Nanobody mutations against a CBS domain-containing protein

The target was a CBS domain-containing protein from Nitrososphaerota: MAQIRDIMEKNVITIEHNKTALDAARLISEKDVSFLVIMKNDSPVGVLSESDFVKRLAANDKKASAVIISEIMSSKFRWVEPETELEDAIQKMLNNNIRRLVILDDGKLVGVITQTDLTGFLRDKLLVDKTIQNIQKN

The starting nanobody, numbered sequentially along its chain, was: QVQLVESGGGLVRPGGSLRLSCAASGSIEFLMGMGWYRQAPGKQRELVARIQDDGSTNYADSVKGRFTISRDNAKNAVYLQMNSLKPEDTAVYYCNALKMIPGITSYWGQGTQVTVSS

Backbone model:
Amino acid sequence: MAQIRDIMEKNVITIEHNKTALDAARLISEKDVSFLVIMKNDSPVGVLSESDFVKRLAANDKKASAVIISEIMSSKFRWVEPETELEDAIQKMLNNNIRRLVILDDGKLVGVITQTDLTGFLRDKLLVDKTIQNIQKN
Amino acid sequence: QVQLVESGGGLVRPGGSLRLSCAASGSIEFLMGMGWYRQAPGKQRELVARIQDDGSTNYADSVKGRFTISRDNAKNAVYLQMNSLKPEDTAVYYCNALKMIPGITSYWGQGTQVTVSS
């Protein structure tokens, strides 16, 4: 069975919790990502998504240079272990209407996985299964 | 800061059942999940089951369908119902808790022995 560790993105884009919202916005733009994992030293303490900027910065007419990331981040992020079966991770995304999961191994950040990663894997698995079925018919 | 007390281990024959309990106390606000790991002699410690603060669960492939994790939200306690036990399940079982604030910190119990032998 496929585990999250087999398909997760290990190159996680991170930023420290005490940087400004402007720093985060520039990093999101530079790396072309839609969310960041927020760190306090070696420990993940939250996530910051584009929607957090809309809801907690722009909607309150605040300057990005004057707001600290920890003031607008989401500290209750969704996560799984790397041993998690792919199906269970998909179900968690669906049940929570979320597009991304943080991957923690004994509390340590080891990766992220996105809806796009899961969609790509499922499409590839479907194509392989159809090919196997066609071979077995012959 | 967080204290974990396991109970319920013991000796059981193959096919038998055991129920492990773990209670968390101390500074238990902001727990993001509790679960069970196990370690057999000479082997690496491995995740057995996790239940998170949102109720979602995760099981090791080797125990899925045989073990069930559950949580008493009022007591910050978790339980591991272990059915259809096999000799391969023999290990010390450790309760684990992850606390989110001030940074993700992992807390461990002292462990409880589970022995499955004929």

All structures and binding outcomes described here were computed from models of the complex, and none was measured.

1. The first mutant changed L to K at position 98 and I to T at position 104, both in CDR3. L98 lay against the target's W79 and G107, while I104 touched target P44 and G107 and made a backbone hydrogen bond to S43. Predicted binding was greatly reduced, and the starting design was kept. The mutant could not be placed reliably on the target. Putting polar groups at two hydrophobic contacts was the likely cost, though the share of each was unknown.

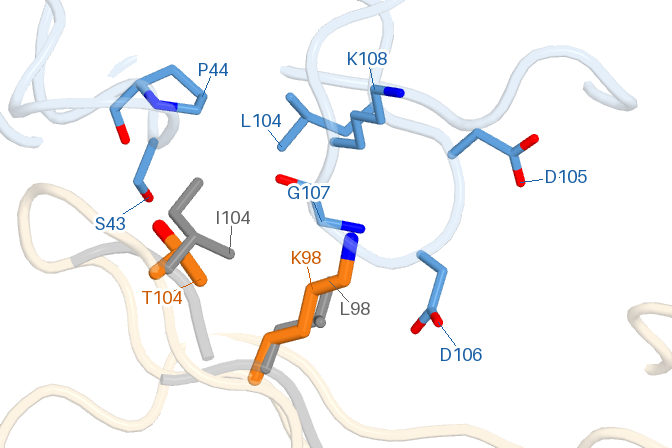
Binder positions 98 (L to K) and 104 (I to T) overlaid on the earlier pose near target S43, P44 and G107, with old side chains gray, new ones orange and target residues blue. In every panel, a dashed line is a polar contact in that particular model; a bond that most other predictions lack is treated as absent in the text.

2. N to R at position 58 in CDR2 was paired with G to F at position 103 in CDR3. N58 hydrogen-bonded to the target's E81 and T84, and G103 only grazed target S43. Predicted affinity fell steeply. No dependable binding mode emerged, perhaps because one or both of the much larger side chains lacked room.

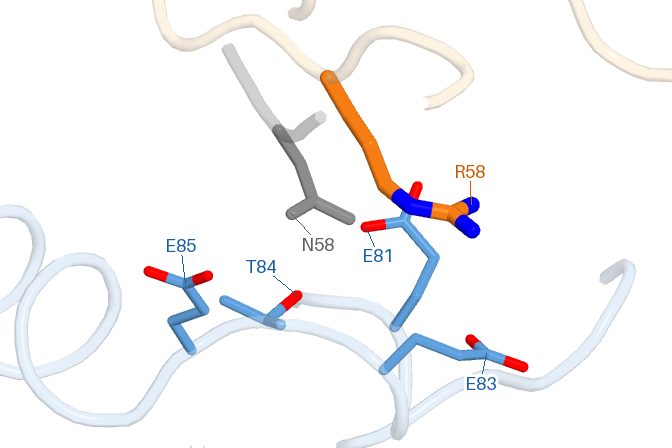
N to R at binder position 58, with target E81, E83, T84 and E85.

3. Two CDR2 mutations came together, Q to I at position 52 and N to Q at position 58. Q52 rested on the target's W79 and hydrogen-bonded to that residue, including its backbone, and to target K92; N58 bonded to target E81 and T84. The pair was predicted to be strongly deleterious, and the geometry of the complex became uncertain. An isoleucine side chain cannot form hydrogen bonds, which was a plausible cause, but the longer amide at 58 may also have contributed.

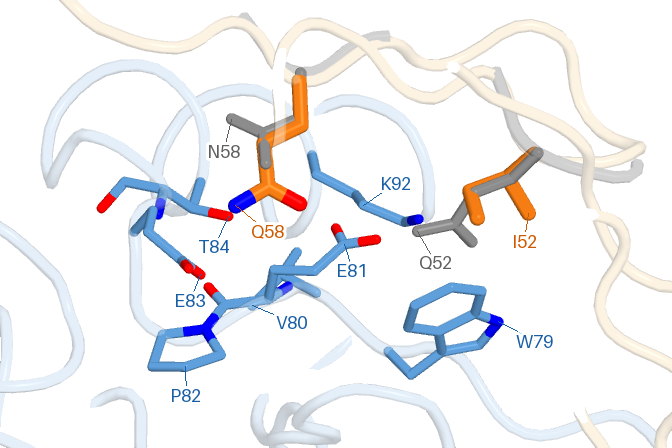
Binder positions 52 (Q to I) and 58 (N to Q) overlaid on the earlier pose, with target W79, E81, T84 and K92.

4. This mutant carried D to S at position 54 in CDR2 and G to N at position 103. D54 formed salt bridges with the target's R78 and K92, whereas G103 scarcely reached target S43. The mutations were expected to reduce affinity sharply. There was no trustworthy structure to inspect, but losing the carboxylate between two basic target residues seemed the likelier explanation.

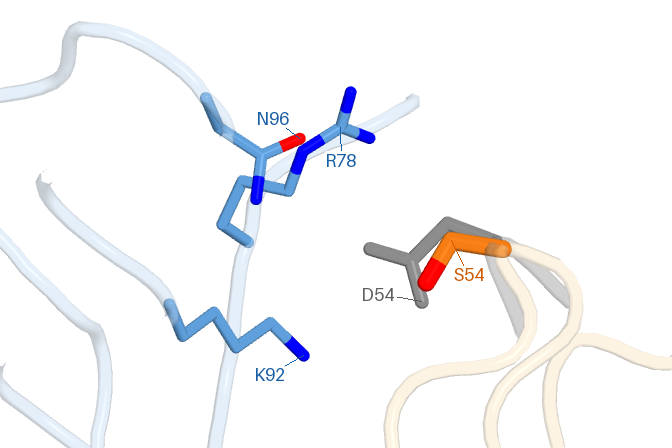
D to S at binder position 54 overlaid on the earlier pose, with target R78, K92 and N96.

5. The only mutation here was S to N at position 106, where the CDR3 serine hydrogen-bonded to the target's D106. Predicted binding dropped far below that of the starting design, and the nanobody had no well-defined placement. Asparagine can also donate hydrogen bonds, so the site may have depended on the shorter reach and geometry of a hydroxyl.

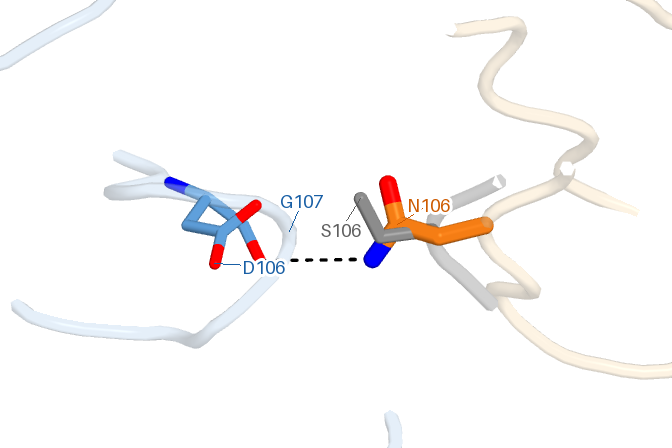
S to N at binder position 106, with target D106 and G107.

6. Next came G to T at position 103 alone, replacing the glycine that brushed the target's S43. Predicted binding was improved, and this became the best design so far. T103 packed against target K40 and S43, suggesting that a small branched side chain filled space that glycine had left empty. Elsewhere, binder Y37 gained a hydrogen bond to target E81, and binder L47 and Y59 gained backbone hydrogen bonds to target E83 and D88, respectively. Binder M32 lost contact with target F77, as did binder M100 with target V45, so a wider adjustment may have played a part.

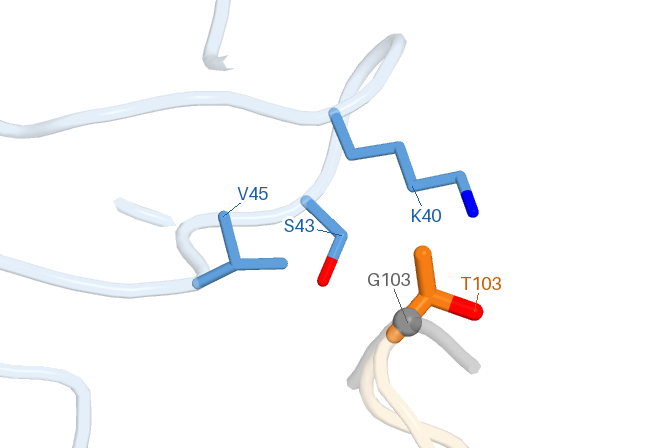
G to T at binder position 103, with target K40, S43 and V45.

7. With T103 in place, T was changed to I at position 57, a CDR2 residue that made no consistent contact with the target. Predicted affinity rose, and the mutation was carried forward. I57 did not engage the target either. Binder S56 and K64 picked up packing against target K92 and E85, respectively, while the hydrogen bonds from binder Y37 and N58 to target E81, and from binder L47 to target E83, disappeared. These exchanges did not clearly explain the gain.

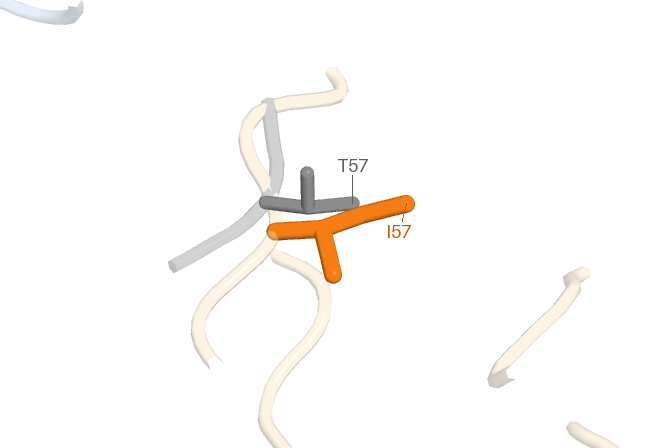
T to I at binder position 57, with no target residue near enough to be drawn.

8. R to I at position 50 was combined with D to R at position 54, both in CDR2. R50 lay against the target's W79 and formed a salt bridge with its E81, and D54 paired with target R78 and K92. Against the best design so far, predicted binding was severely reduced. No reliable complex was obtained. Either change could have been responsible, since one removed the charge partner of target E81 and the other put a positive charge beside two basic target residues.

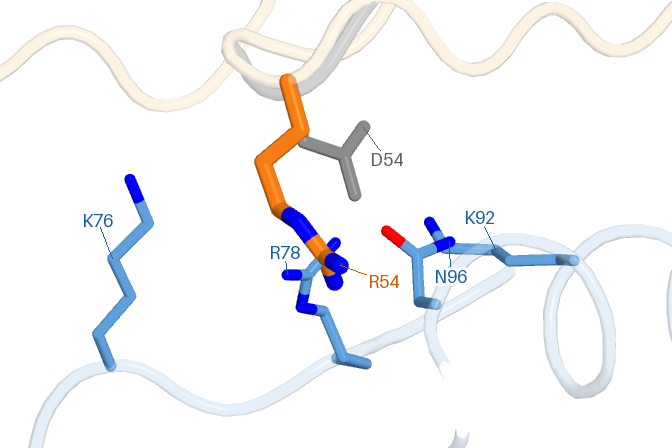
D to R at binder position 54 overlaid on the earlier pose, with target K76, R78 and K92.

9. S to G at position 106 replaced the serine that hydrogen-bonded to the target's D106. This was predicted to be highly deleterious. Glycine made no lasting contact with the target. Taken with the asparagine of mutant 5, the result suggested that neither small size nor polarity was sufficient, and that the position needed a well-placed hydroxyl.

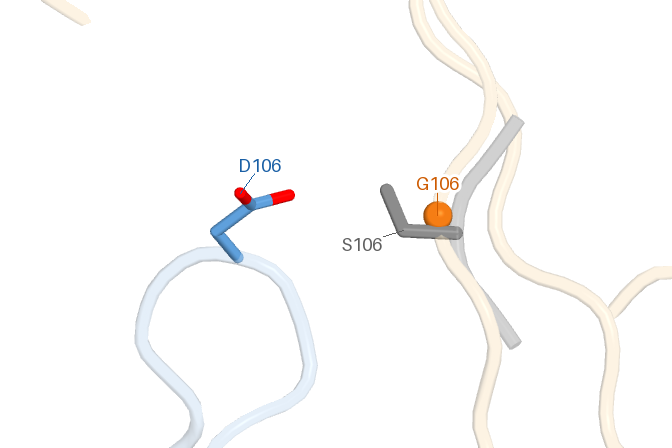
S to G at binder position 106, with target D106.

10. M to W at position 32 in CDR1 accompanied D to R at position 54. M32 touched the target's W79, and D54 bridged its R78 and K92. Predicted affinity fell a long way, with no convincing arrangement of the two proteins. Charge repulsion at 54 would fit both this mutant and mutant 8, but the arginine was never tried alone, and a tryptophan at 32 could have crowded target W79.

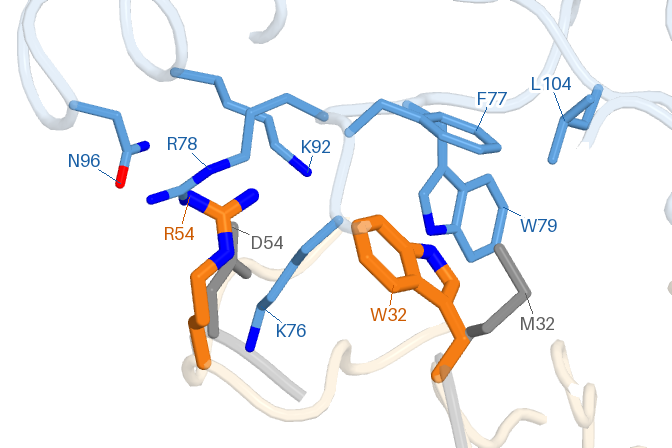
Binder positions 32 (M to W) and 54 (D to R) overlaid on the earlier pose, with target F77, R78, W79 and K92.

11. Two aromatic residues entered CDR2, by R to W at position 50 and Q to F at position 52. Both original residues contacted the target's W79; R50 also paired with target E81, and Q52 hydrogen-bonded to target W79 and K92. The combination was expected to reduce affinity greatly, and its binding mode was unresolved. Rings might look like natural neighbors for a tryptophan, but they probably could not make up for the salt bridge and hydrogen bonds.

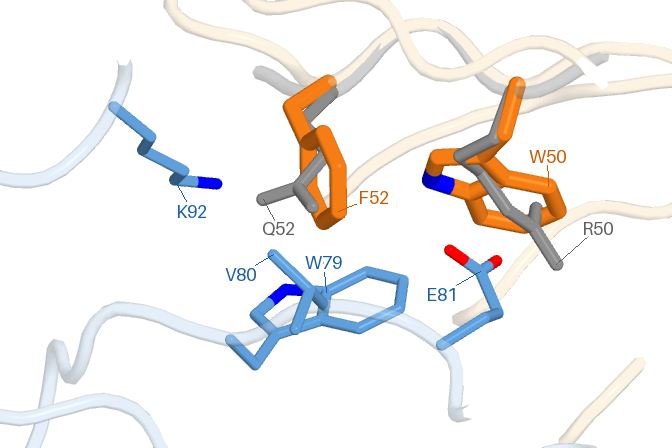
Binder positions 50 (R to W) and 52 (Q to F) overlaid on the earlier pose, with target W79, E81 and K92.

12. In CDR3, M to F at position 100 came with P to D at position 102. In the best design so far, M100 sat against the target's V45 and F77, and P102 also touched V45. The pair was predicted to be beneficial, and both mutations were kept. F100 retained the methionine's partners, while D102 packed against target K40 and formed a salt bridge with it. Binder K64 lost its packing on target E85. A rigid ring on a hydrophobic patch and a new charge pair were both plausible sources of the gain.

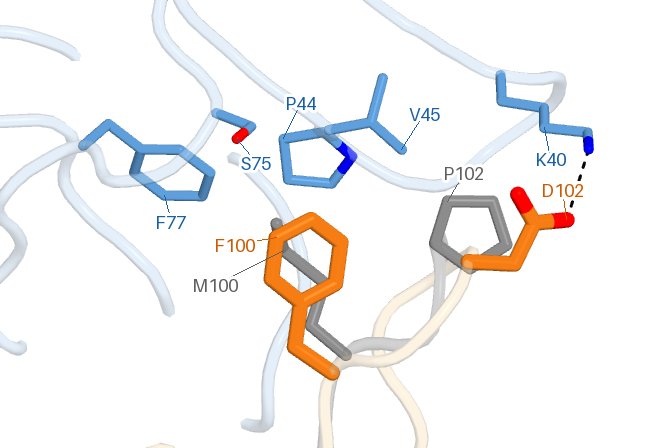
Binder positions 100 (M to F) and 102 (P to D), with target K40, V45 and F77.

13. D to W at position 102 then replaced the aspartate that paired with the target's K40. Predicted binding was much reduced, so the aspartate stayed. The tryptophan made only glancing contact with target K40 and V45, apparently giving up the salt bridge for very little packing. This supported a role for the charge, without showing how much F100 had contributed to the previous gain.

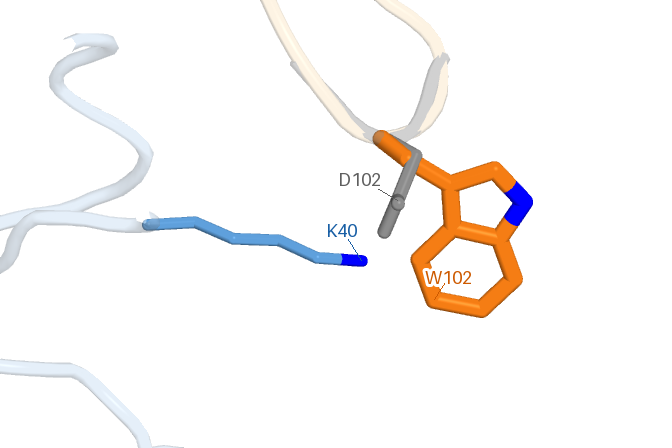
D to W at binder position 102, with target K40.

14. This mutant joined S to N at position 56 in CDR2 with L to F at position 98. S56 touched and hydrogen-bonded to the target's K92, and L98 rested on target W79 and G107. There was a large fall in predicted affinity, and the new contacts could not be assigned with confidence. Both replacements were bulkier, so crowding at either site was a reasonable guess.

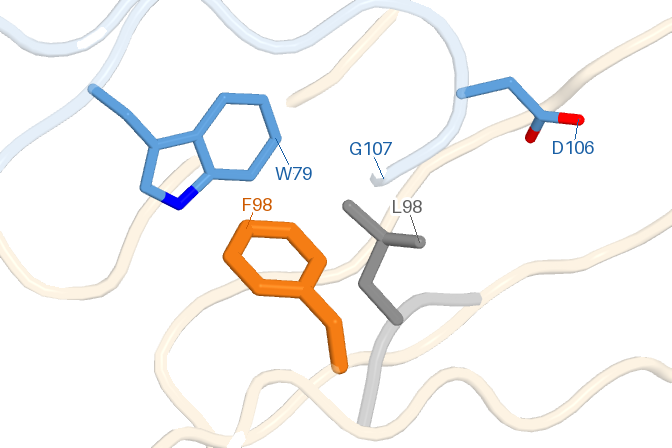
L to F at binder position 98, with target W79, D106 and G107.

15. M to K at position 32 was made alongside S to A at position 56. M32 leaned on the target's W79, and S56 hydrogen-bonded to its K92. Together they were predicted to be markedly deleterious. K32 hardly reached W79, and A56 still touched K92 but without the hydrogen bond. Among other shifts, binder Q52 lost a hydrogen bond to target W79, binder F100 traded target V45 for W79, and binder N58 regained its bond to target E81. Poorer packing at 32, the missing hydroxyl at 56, or both could have accounted for the loss.

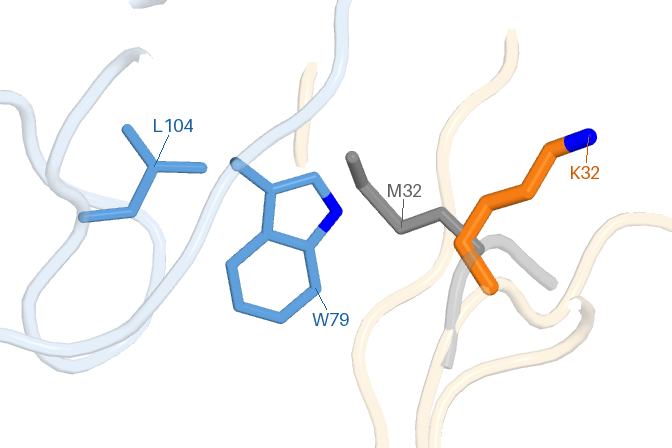
M to K at binder position 32, with target W79 and L104.

16. N to V at position 58 was paired with I to A at position 101 in CDR3. By this stage N58 only packed against the target's T84, and I101 had no persistent target contact. These mutations were expected to enhance affinity, and both were retained. V58 packed against target E81, E83 and T84, A101 made no regular contact, and binder D61 stopped packing on target E85. A compact valine may have fitted where the longer arginine and glutamine had not, and there were no longer hydrogen bonds to sacrifice. However, every substitution at 58 came with a second mutation, so its own effect remained uncertain.

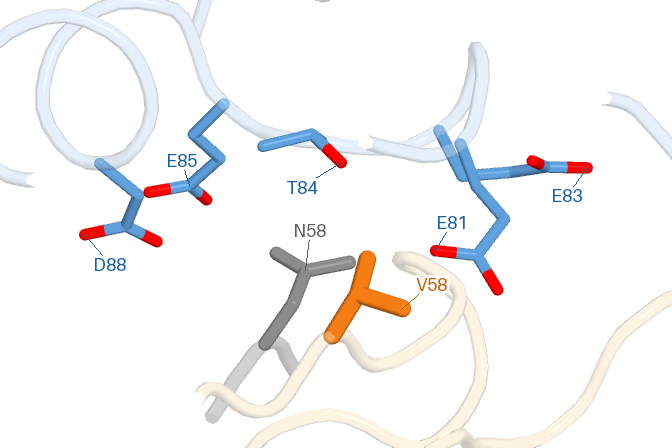
N to V at binder position 58, with target E81, E83 and T84.

Mutant 16 was the best design overall, with predicted binding greatly improved over the start. It carried I57, V58, F100, A101, D102 and T103: QVQLVESGGGLVRPGGSLRLSCAASGSIEFLMGMGWYRQAPGKQRELVARIQDDGSIVYADSVKGRFTISRDNAKNAVYLQMNSLKPEDTAVYYCNALKFADTITSYWGQGTQVTVSS

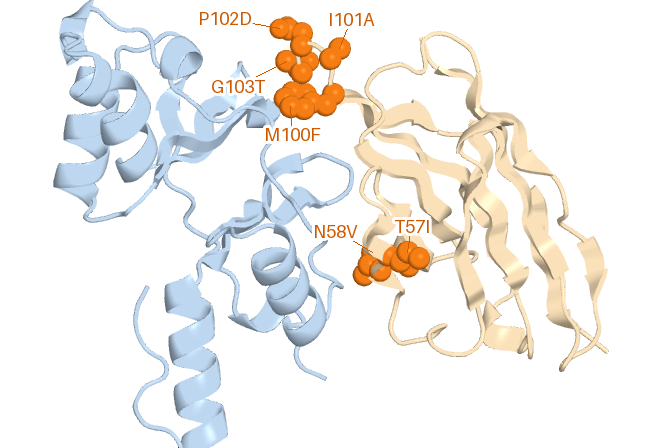
The whole final complex, with the target pale blue, the binder pale orange and side chains that differ from the start as orange spheres.

The predictions favored a binder that surrounded the target's W79 with both aliphatic and polar groups. Binder M32 and L98 supplied packing, Q52 supplied hydrogen bonds, and R50 lay against the tryptophan while pairing with target E81. They also favored complementary charges, with an acid at binder position 54 for target R78 and K92 and another at 102 for target K40. Binder K64 paired with target E85, though it was never varied. Serine was preferred at 106, facing target D106, and less certainly at 56, facing target K92.

Around these contacts, the favored design had hydrophobic side chains at binder position 100 for target V45 and F77 and at 104 for target P44 and G107, plus compact branched residues at 58 and 103. Isoleucine at 57 helped predicted binding for no evident structural reason. The predictions argued against removing or reversing the paired charges, replacing the hydrogen-bonding serines or Q52, and putting lysines or aromatic rings around target W79, although most of these warnings rested on double mutants.